The target was a phage tail assembly protein from Neisseriaceae.

Target sequence: MAQNEAQKLQENLGVNKVIELFCPVVLADGTRLESVTMRRAKVGDLRAVSHFEGEAAQEIAMLARLCRLVPEDLEDLDLCDYRQLQEFFRTCTEPPVAAGR

Starting nanobody, numbered sequentially along the chain: EVQLVESGGGLVQPGGSLRLSCAASGSTSFTVRKAWYRQAPGKGRELVAGILIADFTYYADSVKGRFTISRDNAKNTLYLQMNSLRPEDTAVYYCAFLIYDAERNTLDLYWGQGTLVTVSS

In silico complex, binder last:
Amino acid sequence: MAQNEAQKLQENLGVNKVIELFCPVVLADGTRLESVTMRRAKVGDLRAVSHFEGEAAQEIAMLARLCRLVPEDLEDLDLCDYRQLQEFFRTCTEPPVAAGR
Amino acid sequence: EVQLVESGGGLVQPGGSLRLSCAASGSTSFTVRKAWYRQAPGKGRELVAGILIADFTYYADSVKGRFTISRDNAKNTLYLQMNSLRPEDTAVYYCAFLIYDAERNTLDLYWGQGTLVTVSS
């Protein structure tokens, strides 16, 4: 009998979040996107996006990196879903929540 | 090098309003997060409100609907408009900037000295 394996994996990784989209989109390559998996941001990500001009371009590039998408993919998201990505990024500036507490 | 100076604190009656300012000087080239924290006597420092890179704002539950964070990038200034103040809002308020310096590859948190807000009847 399988234990709560999904919960254990999330607790062990502690750093990824699956975000279900309220408004799924079809990407330029025809892929239907119903959720995104975001990893926590690291200093290398800040370095990678620091060259973009303007805060909006830096943010979109950052969020796309964390989702393993390109910025153009995020431009098609509903605003309510884009806000979910922003909220996850906000948590990256805080220590991660301890698993199972 | 980076210096943050808060102003706008004072004594106000319950239900009143205050507007805090945080003037930043020095190199603030890539500021990842700008935030207000507060510390009441005998308690730990707690988040009040913040702004991420591109104007995503967020608030502690205790201040939602009453406080508004904003910024003026041209003046390099962060603001906190505090309305409907309550005695439990009494605290020293600090601004904090989380800044990435690409040349040094450093991520540092800078704090101001604080400004006292007292809400008493």

All structures and binding outcomes described here were predicted by computation, and none was measured.

## Round 1

Phe30Glu + Ala54Leu + Phe56Asp sharply reduced predicted binding relative to the starting nanobody, which remained the current lead. Binder Phe30 had rested against target Leu46, Val49, Ser50 and Gln58, and binder Phe56 against target Arg83, Gln86, Glu87 and Arg90. The variant could not be placed reliably, but exchanging both rings for acids probably sacrificed nonpolar packing.

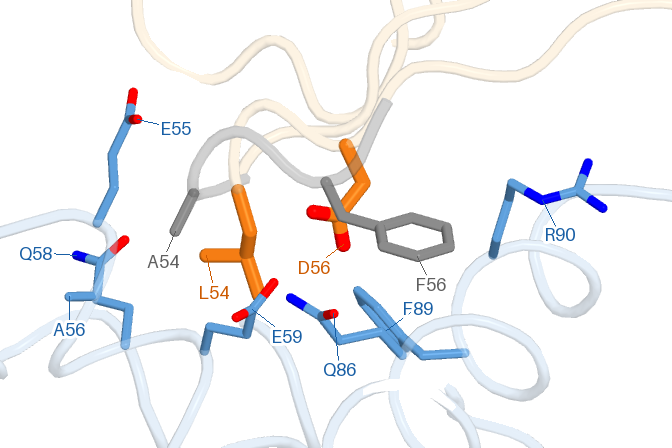
Phe56Asp and Ala54Leu are shown near target Glu55, Gln86 and Arg90, with old side chains gray, new ones orange and target residues blue. Each close-up shows one of several predicted models, with close polar atoms joined by dashes; the description keeps to bonds found in a majority of the models.

## Round 2

With Arg33Asn + Ile53His + Ala54Tyr, predicted affinity fell steeply. In the current lead, Arg33 hydrogen-bonded to target Thr93, Ile53 touched target Glu55 and Phe89, and Ala54 lay against target Glu55 and Glu59. No dependable complex emerged, although a tyrosine may have been too bulky for the space that alanine occupied.

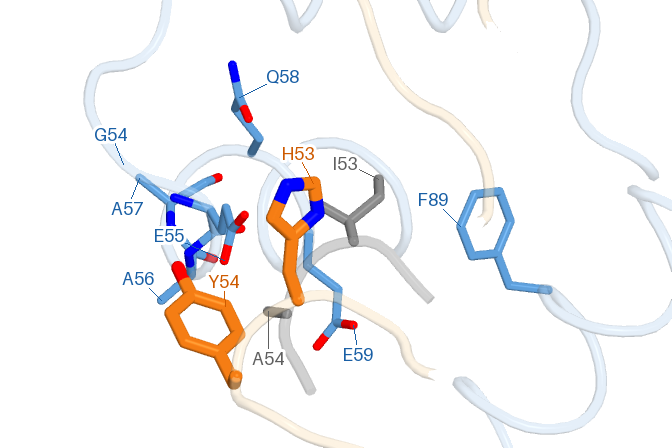
Ile53His and Ala54Tyr are overlaid on the earlier pose beside target Glu55, Glu59 and Phe89.

## Round 3

Ala54Gly + Phe56Arg + Asn105Asp was predicted to be very harmful. Binder Asn105, in CDR3, had hydrogen-bonded to target Arg47, and the new contacts could not be established. One plausible cost was at binder position 56, where arginine would bring positive charge toward target Arg83 and Arg90.

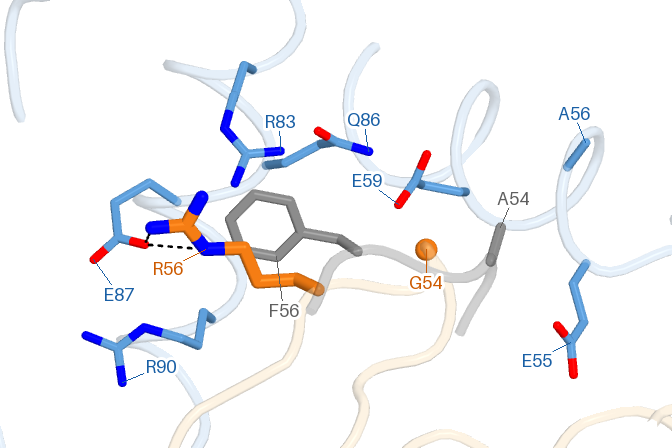
Phe56Arg and Ala54Gly appear with target Glu55, Arg83, Glu87 and Arg90.

## Round 4

The modelled interface deteriorated greatly with Arg33Thr + Ile53Gly. Both mutations shortened binder side chains that had reached the target, Arg33 to Thr93 and Ile53 to Glu55 and Phe89. Lost reach was a reasonable explanation, though the variant's position was too uncertain to confirm it.

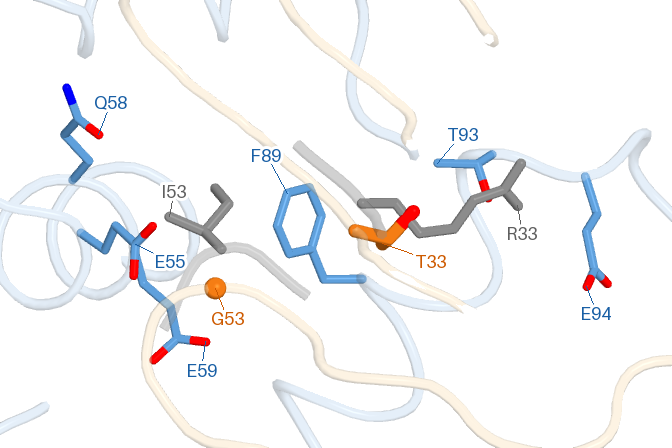
Ile53Gly and Arg33Thr are drawn with target Glu55, Phe89 and Thr93.

## Round 5

Ile53Leu + Phe56Tyr improved predicted binding, and the variant became the current lead. Binder Tyr56 preserved the ring's packing against target Arg83, Gln86, Glu87 and Arg90 and added a hydrogen bond to Glu87. Binder Leu53 still met target Phe89 but traded Glu55 for Glu59. A hydroxyl suits a neighboring carboxylate, so tyrosine offered a likely explanation, although either mutation could have contributed.

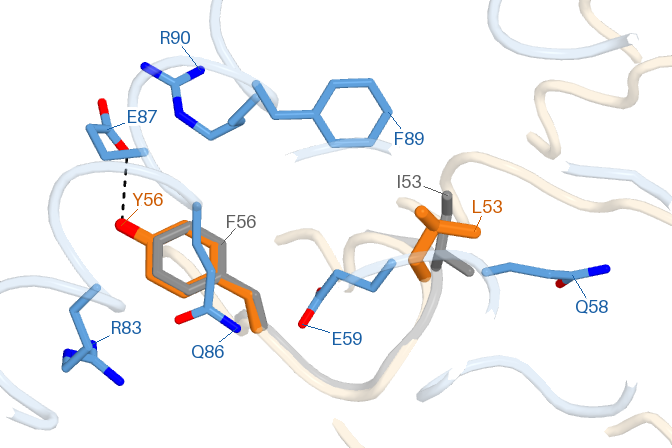
Phe56Tyr and Ile53Leu are shown among target Glu59, Glu87, Phe89 and Arg90.

## Round 6

The Val32His + Tyr56Leu variant was expected to be a far weaker binder. Val32 of the current lead had contacted target Leu46 and Phe89, hydrophobic surroundings that may suit polar histidine poorly. Leucine at binder position 56 could supply neither a flat ring nor the hydrogen bond to target Glu87. No trustworthy pose was available to test either idea.

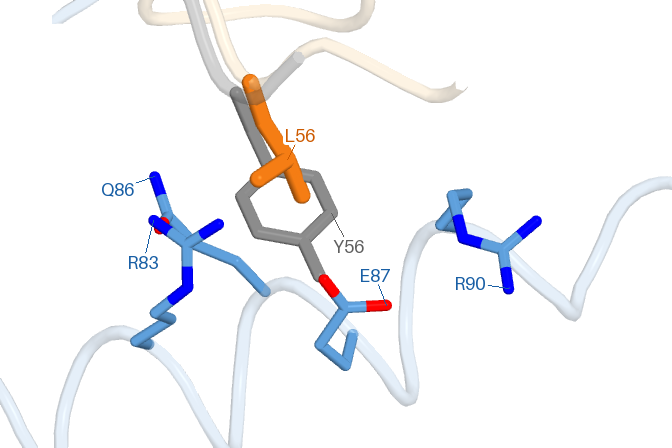
Tyr56Leu is seen beside target Arg83, Gln86, Glu87 and Arg90.

## Round 7

With Phe30Met + Ala54Gly + Asp55Gly, predicted affinity rose, and all three mutations were carried forward. Binder Met30 covered the same target residues as phenylalanine had: Leu46, Val49, Ser50 and Gln58. In CDR2, Gly54 made a backbone hydrogen bond to target Glu55, where alanine had only packed, and Gly55 grazed that glutamate, whereas Asp55 had lacked a stable contact. Binder Leu53 shifted from target Glu59 and Phe89 to Glu55 and Gln58.

The glycines may have let the loop settle differently while removing a negative charge near an acidic patch. Their share could not be separated from methionine's.

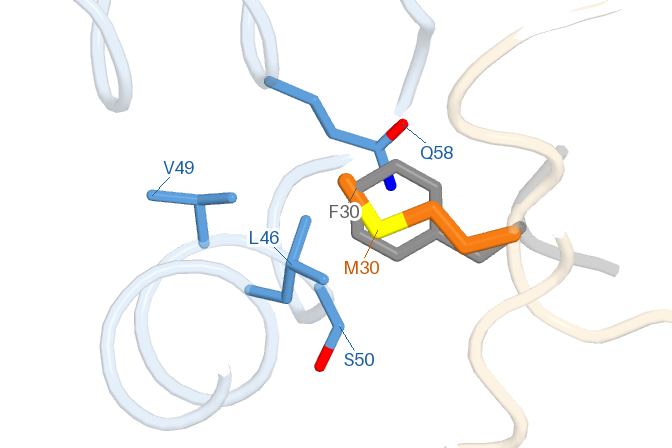
Phe30Met is shown with target Leu46, Val49, Ser50 and Gln58.

## Round 8

Leu53Arg + Gly54Ser + Tyr56Arg greatly reduced predicted binding. The mutations altered the binder's Leu53 and Gly54, both in contact with target Glu55, and removed the tyrosine bonded to target Glu87. Although arginine can pair with glutamate, no convincing complex formed, suggesting that opposite charge was not enough to replace the existing fit.

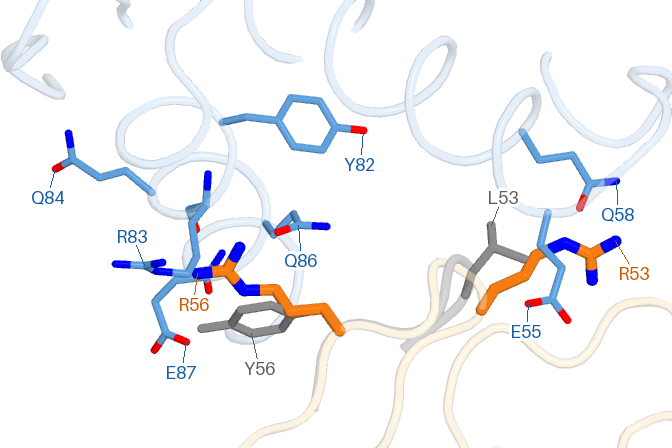
Tyr56Arg and Leu53Arg are superimposed on the earlier pose near target Glu55, Arg83 and Glu87.

## Round 9

Leu53Gly + Gly54Asp was predicted to be severely harmful. The first mutation deleted the side chain lying against target Glu55 and Gln58, and the second put an acid where the binder's backbone had bonded to Glu55. Lost packing and charge repulsion were both plausible, but the new arrangement remained unresolved.

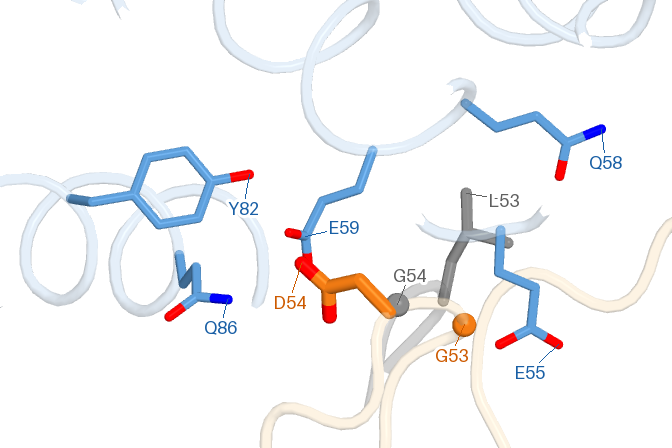
Leu53Gly and Gly54Asp are laid onto the earlier pose beside target Glu55, Gln58 and Glu59.

## Round 10

Met30Tyr + Arg33Thr gave what was expected to be a weaker binder. Binder Tyr30 kept methionine's contacts with target Leu46, Ser50 and Gln58 but lost Val49. Binder Arg33 had hydrogen-bonded to the backbone of target Thr93 and formed a salt bridge with Glu94, whereas threonine merely brushed Thr93. A short, neutral side chain seemed ill suited to that role.

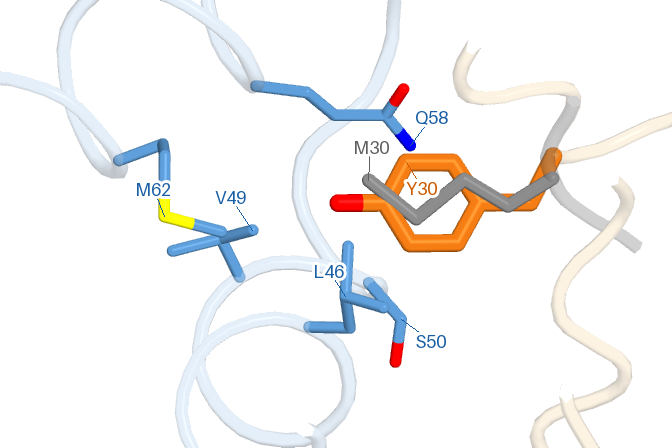
Met30Tyr appears alongside target Leu46, Val49, Ser50 and Gln58.

## Round 11

After Tyr56Asn + Tyr58Thr, predicted affinity fell a long way. Both binder tyrosines had leaned on target Arg90, and Tyr56 also engaged target Arg83, Gln86 and Glu87. The variant had no reliable pose, but small polar residues would probably cover this helix less well than two broad rings.

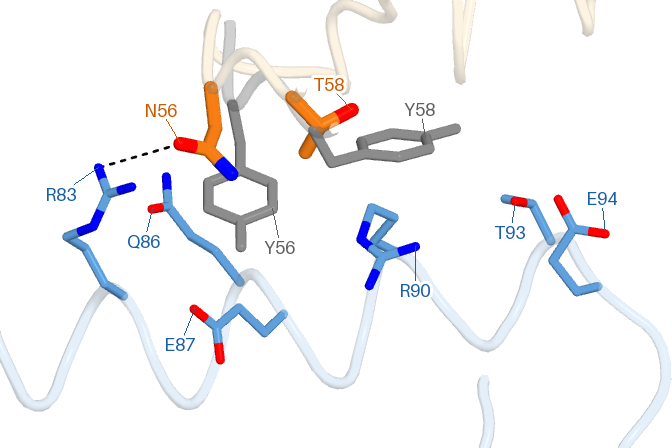
Tyr56Asn and Tyr58Thr are drawn near target Gln86, Glu87 and Arg90.

## Round 12

Tyr56His + Tyr58Gln made the modelled interface deteriorate markedly. Histidine and glutamine can both form hydrogen bonds, yet neither matches tyrosine's reach or nonpolar area. The bond to target Glu87 and the packing around target Arg90 may therefore have suffered, though the new contacts were uncertain.

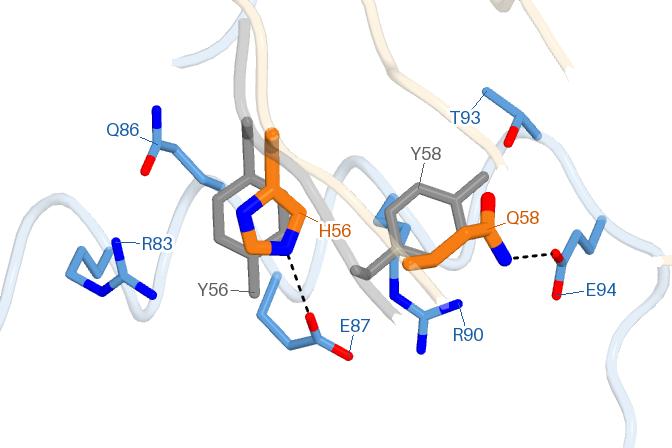
Tyr56His and Tyr58Gln are pictured with target Arg83, Glu87 and Arg90.

## Round 13

For Arg33Tyr + Tyr56Lys, predicted binding was much reduced. Binder position 33 lost the charge that had paired with target Glu94, while position 56 exchanged its ring for a positive charge near target Arg83 and Arg90. Either could have been costly, and no credible pose distinguished them.

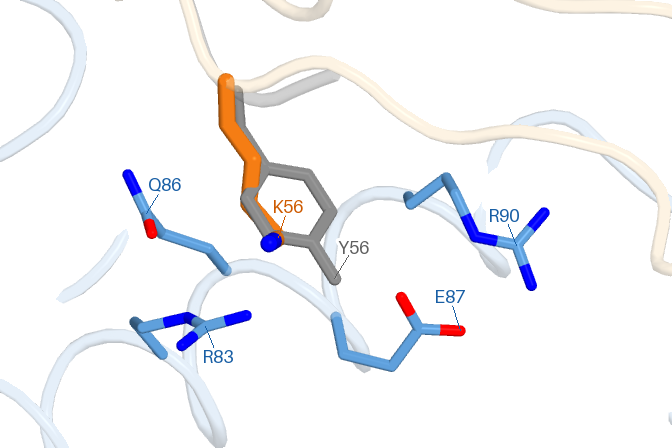
Tyr56Lys is shown among target Arg83, Gln86, Glu87 and Arg90.

## Round 14

Met30Phe + Arg33Lys + Tyr56Arg was predicted to be very harmful. Binder Phe30 lacked methionine's contact with target Val49, while Lys33 retained the interactions with target Thr93 and Glu94 and added a hydrogen bond to Thr93. Binder Arg56 formed a salt bridge with target Glu87, but its charge sat close to target Arg83 and Arg90, against which tyrosine had packed. Repulsion and lost packing probably outweighed that bridge, illustrating why a charge must suit all its neighbors.

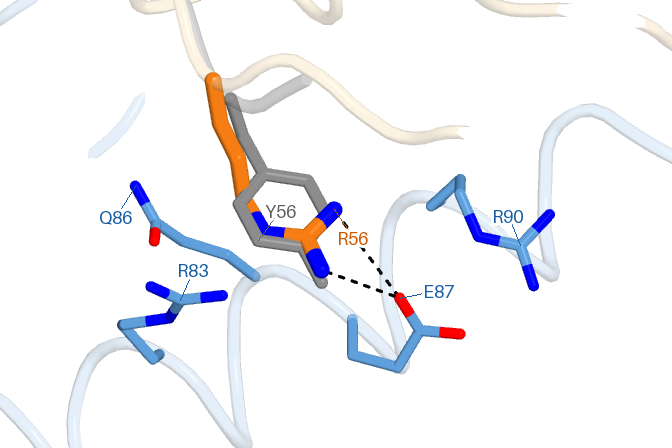
Tyr56Arg is displayed with target Arg83, Gln86, Glu87 and Arg90.

## Round 15

With Gly55Lys + Tyr58Phe, predicted affinity fell. Binder Phe58 still rested on target Arg90, but Lys55 found no lasting partner, where glycine had grazed target Glu55. Binder Gly54 lost its backbone bond to that glutamate, and Leu53 moved from target Glu55 and Gln58 to Phe89. Replacing glycine may have reshaped the loop, although a cost from the missing hydroxyl could not be excluded.

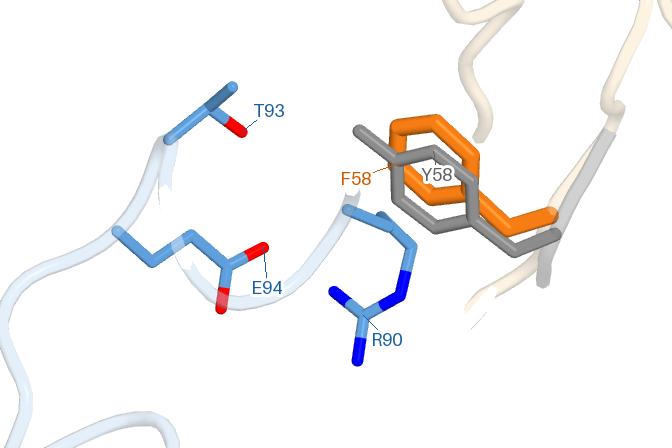
Tyr58Phe is seen near target Arg90, Thr93 and Glu94.

## Round 16

Arg33Lys + Thr57Leu was predicted to be helpful, and both mutations entered the current lead. Like arginine, binder Lys33 lay against target Thr93, bonded to its backbone and paired with target Glu94, but it made a further hydrogen bond to Thr93. Elsewhere, binder Leu53 gained target Phe89 and binder Tyr56 lost target Arg83.

Neither residue at binder position 57 touched the target consistently, so direct contacts did not explain any effect there. Lys33 had also appeared in the rejected variant of round 14, a reminder that each outcome belonged to the whole combination.

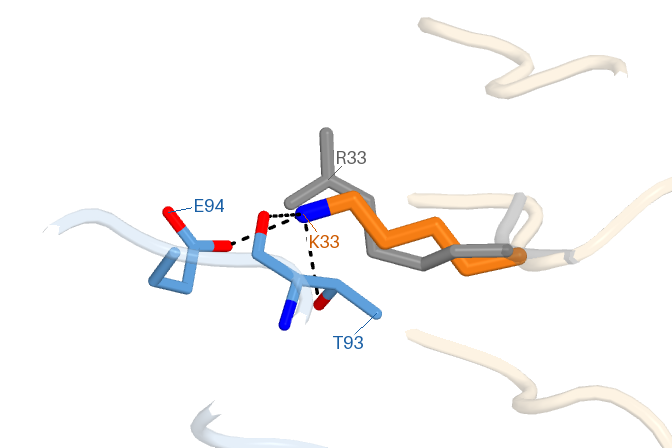
Arg33Lys is shown beside target Thr93 and Glu94.

## Round 17

Leu52Gly + Gly54Thr + Asn105Met was expected to yield a much weaker binder. Binder Leu52 had packed against target Phe89 and Arg90, whereas Asn105 only skimmed target Val43 and Arg47. The variant's placement was doubtful, but removing leucine could leave a gap, and branched threonine could disturb the backbone bond to target Glu55.

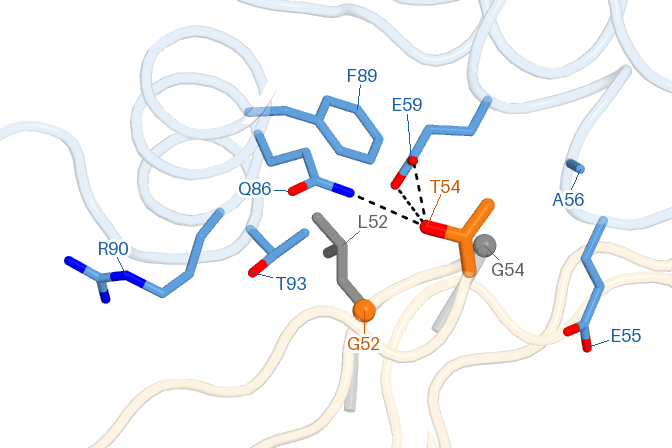
Gly54Thr and Leu52Gly appear with target Glu55, Phe89 and Arg90.

## Round 18

Val32Ile + Leu53Lys sharply reduced predicted binding. Binder Ile32 kept target Leu46 and gained Phe89, but Lys53 touched only target Glu55, giving up leucine's contacts with Gln58 and Phe89. Binder Gly54 lost its bond to target Glu55 and Tyr100 its contact with target Ser50, although Tyr56 regained target Arg83. Lysine may have been a poor substitute for nonpolar leucine, or the larger isoleucine may have displaced its neighbors.

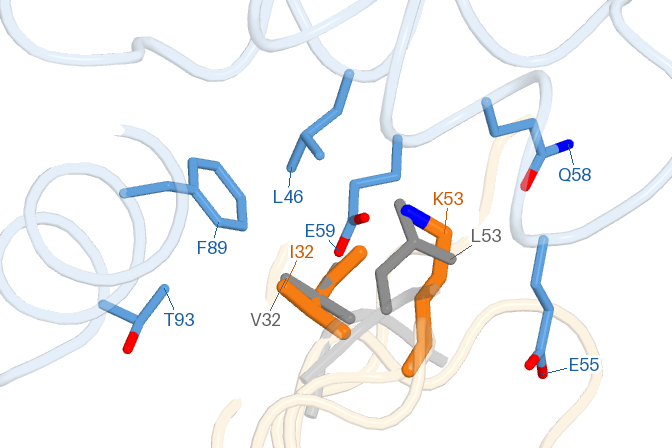
Leu53Lys and Val32Ile are drawn with target Leu46, Glu55, Gln58 and Phe89.

## The resulting design

The best design was the lead from round 16, expected to be a far stronger binder than the starting nanobody. It carried Phe30Met + Arg33Lys + Ile53Leu + Ala54Gly + Asp55Gly + Phe56Tyr + Thr57Leu, and its interface was modelled with confidence.

Final sequence: EVQLVESGGGLVQPGGSLRLSCAASGSTSMTVKKAWYRQAPGKGRELVAGILLGGYLYYADSVKGRFTISRDNAKNTLYLQMNSLRPEDTAVYYCAFLIYDAERNTLDLYWGQGTLVTVSS

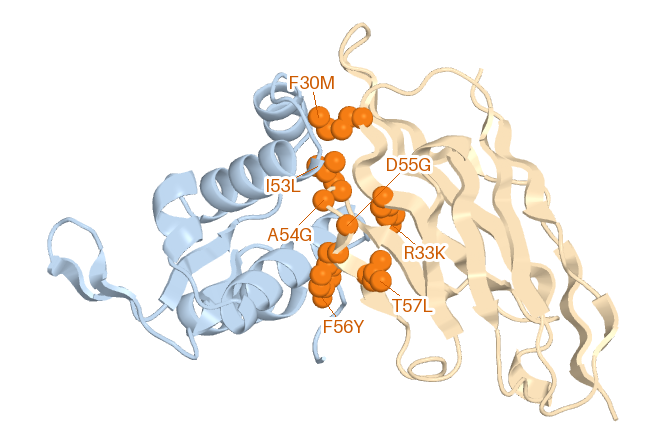
The whole final complex shows the target in pale blue and the binder in pale orange, with side chains that differ from the start as orange spheres.

## What the predictions favored

Because mutations always came in groups, preferences at single positions remained inferences. In the binder's CDR2, the predictions favored tyrosine at 56 to bond with target Glu87, tyrosine at 58 against target Arg90, and leucines at 52 and 53 around target Phe89. Glycines at 54 and 55 accompanied a backbone bond to target Glu55.

In CDR1, they favored nonpolar Met30 and Val32 beside target Leu46, and a long, positive side chain at 33 to reach target Thr93 and Glu94. Unmutated binder residues completed the interface: framework Tyr37 and Arg71 engaged target Glu94 and Glu55, respectively, while in CDR3 Leu98 met target Thr93, and Tyr100 and Leu107 covered the area around target Leu46.

The predictions disfavored combinations that stripped the side chain from binder position 52 or 53, put a charge at 53, enlarged 54 or neutralized 33. They also went against every variant with anything but phenylalanine or tyrosine at 56, where the target's mixed charges appeared to suit a broad, neutral ring.